# Designing a minibinder for a Bacteriovorax histidine kinase domain

The target is a Bacteriovorax protein annotated as containing a signal transduction histidine kinase dimerisation/phosphoacceptor domain. The site is a largely hydrophobic face formed by two helices and the loop between them, and the binder is a 63-residue helical miniprotein. Every structure and effect on binding described here comes from computational prediction, not experiment.

Target sequence: MSTEENLISKSSLTEKNRELQRELDSARALIKKYEGIIADLQAENSSNLKKFSHDLASPLQILSMTIESLQDRAPEFSTTLDRMKRSTDNMIEIINSIRKLQKAMPATPSKELKVV

Starting binder: NDPDDWESPAFIAALLGLIGAVTGKSPETRKKMLREAIEILEKEDDPFAQEIKELLKYVLERI

The two are predicted to dock like this:
């Protein structure tokens, strides 16, 4: 194999290596962009859930107290009121569990994902 | 057997009607919110919705 053919072959491999490196860099940049988007969506979701659980707590407490008042004043509706009370209390318990979970979860940025 | 009542249109109507009856700024507003909830419940075929409708009529007559 002549020296000129060796230099052309090595130059061609060098150019292919640079092409592959650019493609790898582009893929890494895309992954980092998606990691950023995922982290932003997770933070927004957590913020929305916290606002939702806080804003529902007061109306549900008012409803629970109203049902209790009606249980005393309208015993002829006791079966209906008992069912409404159980459903209302179940919703309050769910909201409280969500709020407890939010207090236990640290605000953690998404870790960089490794490409396999 | 866990109640999924919070997903029910009838329970949501009951929630809004009762909260409106307690928190409404005027007696007429409180009555209007109960009447609107009753109207929604009249369109439901669910037996629970009909029981709630009768409860809301009871409340409406007393405010």
């Amino acid at each position: 194999m002549s020296t000129e053919e060796n230099l052309i072959s090595k130059s061609s491999l060098t150019e292919k290596n640079r092409e592959l490196q650019r493609e790898l860099d582009s893929a890494r940049a895309l992954i980092k962009k998606y990691e950023g988007i995922i982290a932003d969506l997770q933070a927004e979701n957590s913020s929305n859930l916290k606002k939702f659980s806080h804003d529902l707590a007061s109306p549900l407490q008012i409803l629970s107290m109203t049902i209790e008042s009606l249980q005393d004043r309208a015993p002829e509706f006791s079966t209906t009121l008992d069912r409404m009370k159980r459903s209302t209390d179940n919703m309050i318990e769910i909201i409280n569990s969500i709020r407890k979970l939010q207090k236990a979860m640290p605000a953690t940025p998404s870790k960089e994902l490794k490409v396999v | 057997n866990d109640p999924d009542d919070w997903e029910s249109p009838a329970f949501i109507a009951a929630l809004l009607g009762l909260i409106g009856a307690v928190t409404g700024k005027s007696p007429e507003t409180r009555k209007k919110m109960l009447r609107e909830a009753i109207e929604i419940l009249e369109k439901e075929d669910d037996p629970f919705a009909q029981e709630i409708k009768e409860l809301l009529k009871y409340v409406l007559e007393r405010i």

## The central face: binder helices 2 and 4

The first mutant is L15H, in helix 2, where the binder's Leu15 rests against the target's Leu63. The predicted outcome is a decline in binding. The complex cannot be modelled reliably, but a polar imidazole is probably a poor partner for a leucine.

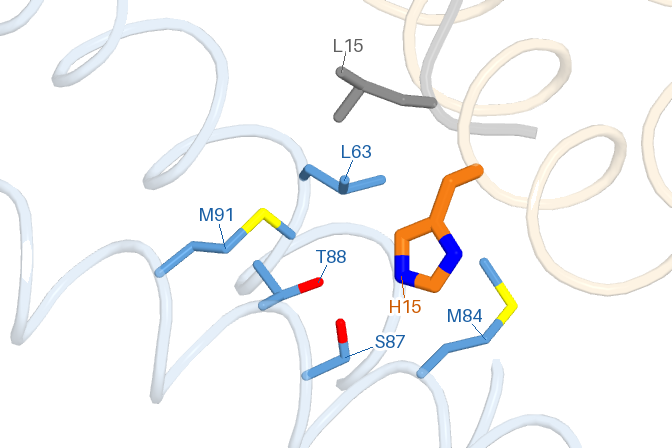
L15H near the target's Leu63, Met84 and Met91, with the old side chain in gray, the new one in orange and target residues in blue. In every panel, a dashed line is a polar contact in that particular model; a bond that most other predictions lack is treated as absent in the text.

L15E/F48V/L55N combines that position with two in helix 4, where Phe48 lies on the target's Thr80 and Arg83, and Leu55 meets its Phe77, Leu81 and Met84. Predicted binding deteriorates sharply, and no trustworthy pose emerges. Polar groups at two hydrophobic contacts are a plausible cause, though the replacements cannot be separated.

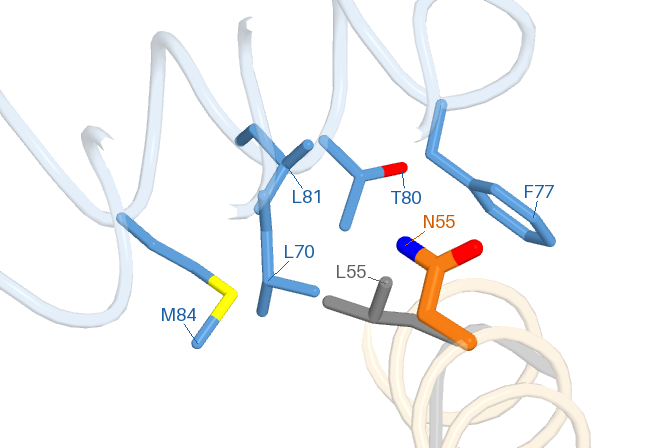
L55N, overlaid on the earlier design's pose, near the target's Phe77, Leu81 and Met84.

F48D removes only the ring that covers the target's Thr80 and Arg83. Its predicted binding is judged equivalent, so the starting design stays. Asp48 forms a salt bridge with Arg83, which may make up for the lost packing.

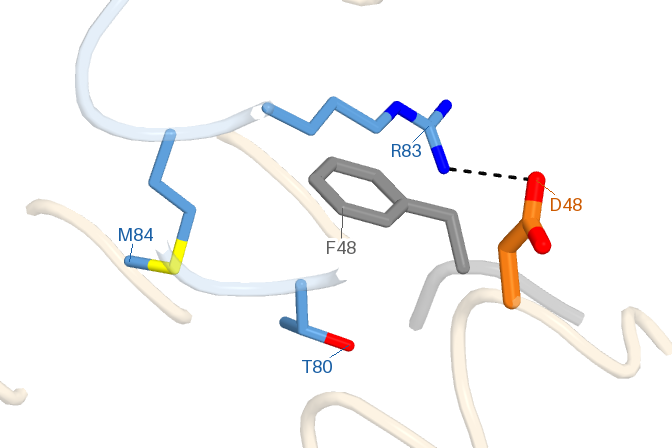
F48D beside the target's Thr80, Arg83 and Met84.

If L55F is introduced where leucine meets the target's Phe77, Leu81 and Met84, the computed verdict is severe impairment. There is no dependable pose to inspect. Phenylalanine is still hydrophobic, so its bulk and rigid shape are the likely problem.

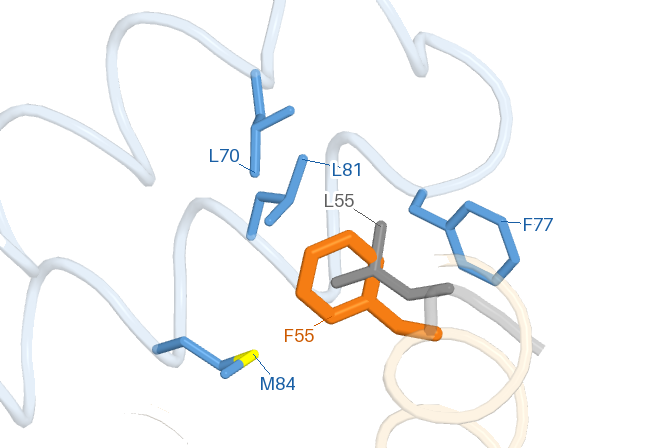
L55F among the target's Leu70, Phe77, Leu81 and Met84.

In F11Q/E51R/E54K, the old Phe11 touches the target's Met84, Ser87 and Met91, Glu51 hydrogen-bonds to Thr80, and Glu54 leans on Phe77. This mutant is predicted to be a far inferior binder, with no convincing placement. Losing the ring could matter, as could reversing two charges near a site bearing arginines.

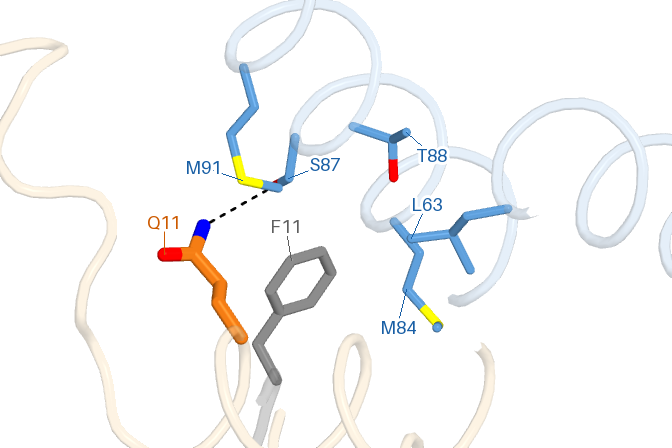
F11Q near the target's Met84, Ser87 and Met91.

## Binder helix 1 and the polar rim

So here's the deal with D2P, which replaces a helix 1 aspartate that has no lasting target contact: it is predicted to bind better, and becomes the best design so far. Pro2 makes no steady contact in this model either. Proline often suits the start of a helix, so it may help by stiffening the binder's N-terminus.

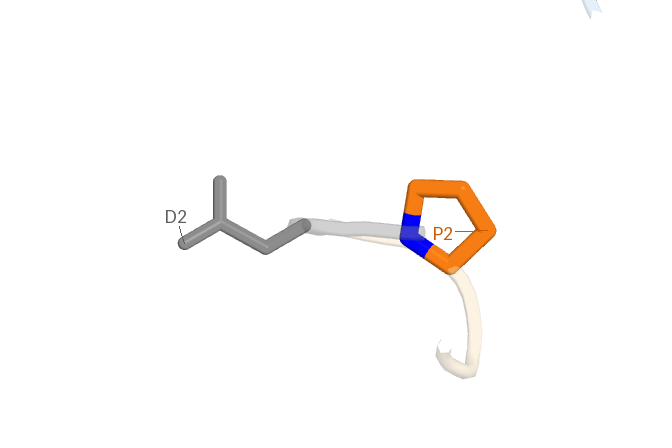
D2P, with the old binder overlaid on the new pose and no target residue close enough to draw.

The next change is D5N/F48R/E54Q. The binder's Asp5 makes a salt bridge with the target's Arg83 and a hydrogen bond to Ser87, while Phe48 touches Thr80 and Arg83, and Glu54 touches Phe77. The predicted result is a steep decline, and the pose becomes uncertain. Removing an acid from Arg83 while placing another arginine beside it could well be unfavorable, though no replacement is isolated here.

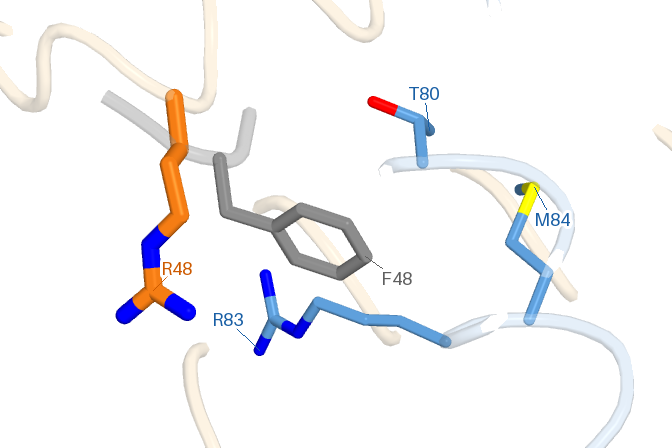
F48R beside the target's Thr80, Arg83 and Met84.

## Binder position 22 in helix 2

V22Y enlarges a valine that sits on the target's Ile62 and Thr66. Modelled binding deteriorates against the best design so far. Tyr22 loses Ile62 and only grazes Thr66, although the binder's Leu18 gains contact with that threonine. The ring apparently fails to settle where valine does.

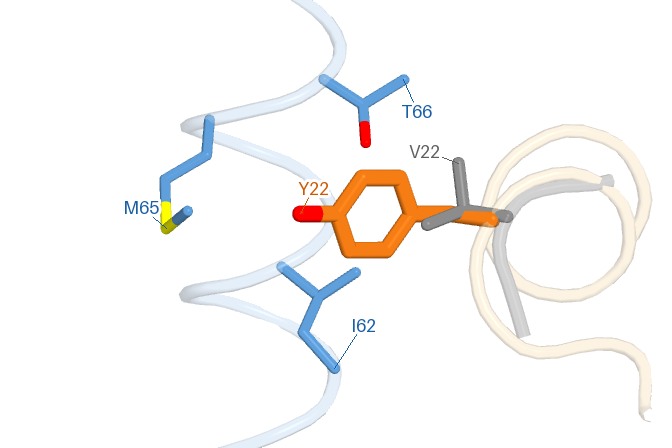
V22Y near the target's Ile62, Met65 and Thr66.

V22I adds just one carbon to the same valine, and its predicted binding is judged worse. Ile22 still touches both Ile62 and Thr66 on the target, so the contacts do not explain the decline.

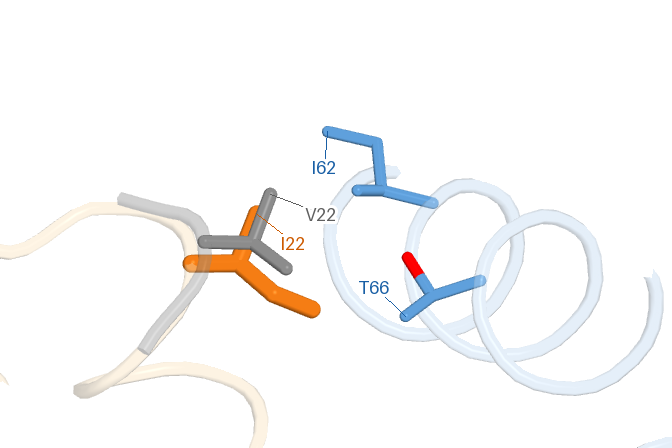
V22I beside the target's Ile62 and Thr66.

If P2D/L16A/V22R is introduced, changing that valine and two residues without steady target contacts, the computed verdict is impairment. Arg22 keeps only the target's Ile62, Asp2 brushes Arg83 and Arg86, and Ala16 stays off the target. Undoing the helpful proline may explain some of the loss, so arginine cannot be singled out.

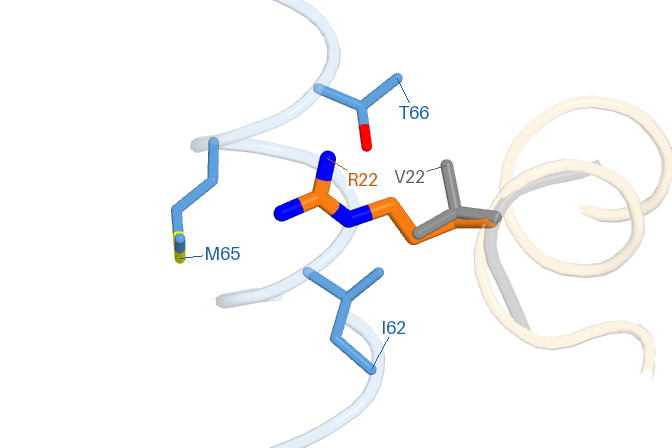
V22R near the target's Ile62, Met65 and Thr66.

With V22K alone in place of the valine on Ile62 and Thr66, the mutant is predicted to be an equivalent binder and is not kept. Lys22 retains Ile62, perhaps through the hydrocarbon part of its side chain. Evidently this position can carry a charge and give up Thr66.

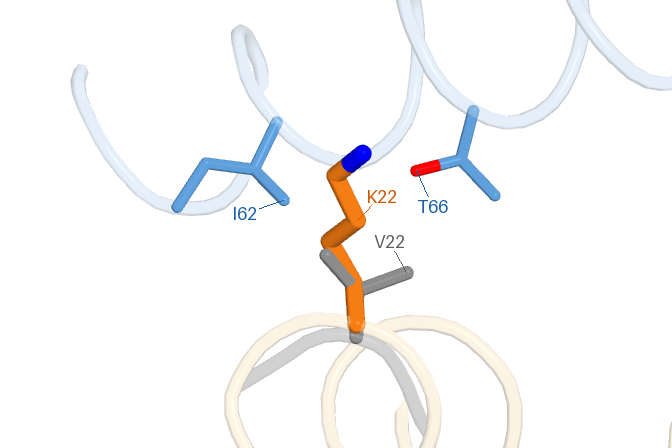
V22K beside the target's Ile62 and Thr66.

## Binder helix 4 at the target's loop

Y58M replaces a tyrosine that hydrogen-bonds to the backbone of the target's Arg73 and lies against Ala74 and Phe77. It is predicted to bind worse. Met58 cannot make that bond and only skims Leu70 and Ala74. The binder's Leu18 gains Thr66, but Leu15 loses Met91, Val22 loses Ile62 and Leu55 loses Met84, suggesting that the tyrosine helps seat the whole binder.

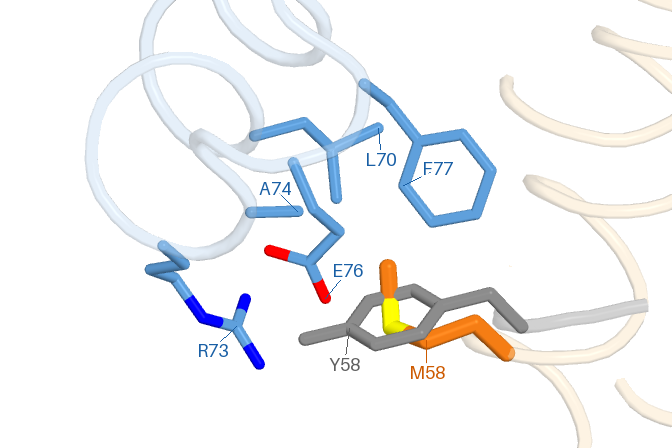
Y58M near the target's Leu70, Arg73, Ala74 and Phe77.

E54S/L55M/Y58A changes that tyrosine along with Glu54 and Leu55, which share its contact with the target's Phe77. The predicted outcome is a large decline, with no reliable pose. Stripping away much of the cover around Phe77 is a likely reason, though only position 58 has a matching single loss of its ring to compare.

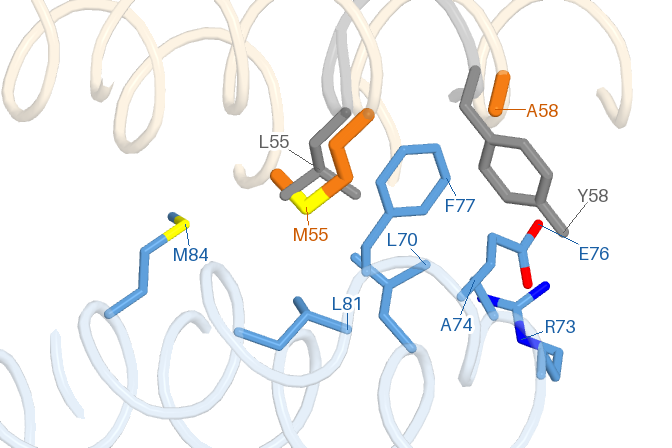
L55M and Y58A near the target's Arg73, Phe77, Leu81 and Met84.

## Binder helix 2 and its surroundings

In N1S/L15M/V22E, the old Asn1 has no steady contact, Leu15 touches the target's Leu63 and Met91, and Val22 touches Ile62 and Thr66. Predicted binding improves, making this the best design so far. Met15 keeps both partners, Glu22 keeps Ile62, Ser1 remains free, and the binder's Leu18 gains Thr66 and Leu70. Helix 2 may sit more snugly, but no single replacement can take the credit.

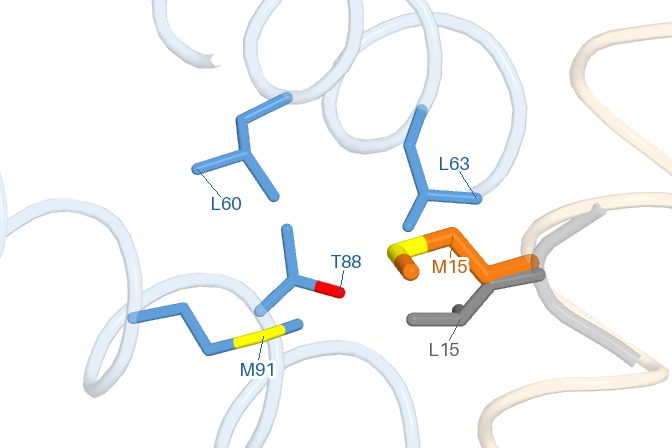
L15M among the target's Leu60, Leu63, Thr88 and Met91.

S8N changes a serine with no steady target contact, in the loop just before helix 2. Its predicted binding is judged far better, and it is carried forward. Asn8 stays off the target too, but the binder's Trp6 gains Leu60 and Leu63, and Asp5 packs against Ser87, while Phe11 loses Met91. Asparagine may favor a loop shape that brings helix 1 onto the target.

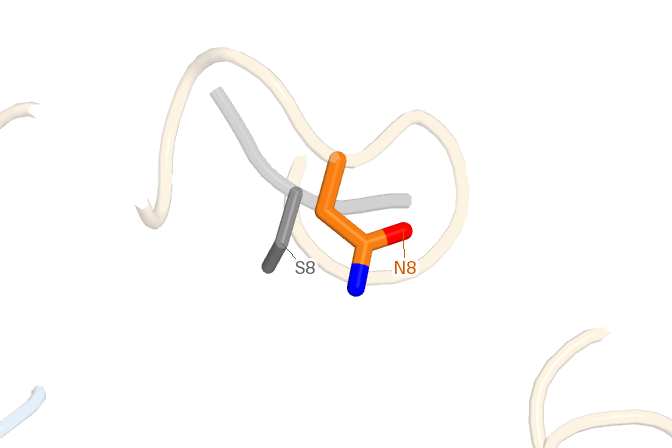
S8N, with no target residue close enough to draw.

If L16A/E22R/T29A is introduced, where only the old Glu22 steadily touches the target, at Ile62, the computed verdict is severe impairment. Arg22 keeps Ile62 and neither alanine makes a lasting contact, yet the binder's Trp6 loses Ser87. The contacts explain little of this. The charge reversal or weaker packing within the binder might be responsible, and since both Arg22 mutants also carry L16A, their effects remain entangled.

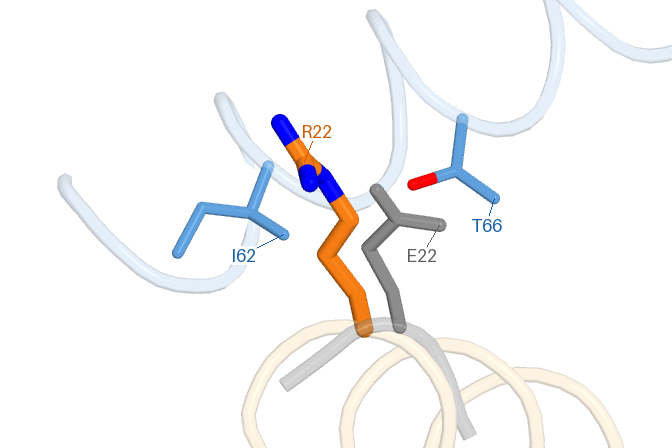
E22R beside the target's Ile62 and Thr66.

## What this target wants from a binder

The best design overall carries N1S/D2P/S8N/L15M/V22E. It has a confidently modelled interface and is predicted to bind far better than the starting design.

Final binder: SPPDDWENPAFIAAMLGLIGAETGKSPETRKKMLREAIEILEKEDDPFAQEIKELLKYVLERI

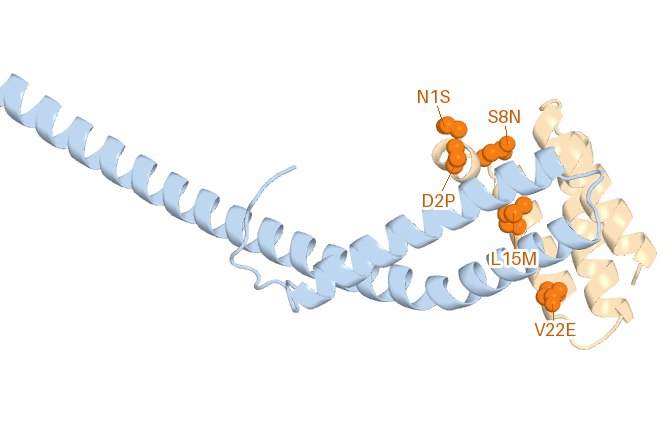
The final complex, with the target in pale blue, the binder in pale orange and side chains that differ from the start as orange spheres.

The predictions favor hydrophobic side chains of the right shape across the central face. On the binder, that means leucine or methionine at 15 against the target's Leu63, and leucine at 55 against Phe77, Leu81 and Met84. Tyrosine at 58 supplies both a ring for Phe77 and a hydrogen bond to the Arg73 backbone. The binder's Trp6, Phe11, Leu18, Ile19 and Val59 complete this surface, though none is tested alone.

At the rim, the final model pairs the binder's Asp5 with the target's Arg83 and Ser87, and Glu51 with Thr80. Position 48 accepts phenylalanine or aspartate. Position 22 accepts valine or lysine, and glutamate in combination. Proline at 2 and asparagine at 8 are favored, probably for shaping the backbone, although Pro2 also reaches Arg86 and Ser87 in the final model.

The predictions argue against histidine at 15, phenylalanine at 55, methionine at 58, and tyrosine or isoleucine at 22. Trading the binder's acids for neutral or positive residues also looks risky, although that evidence comes only from combined replacements.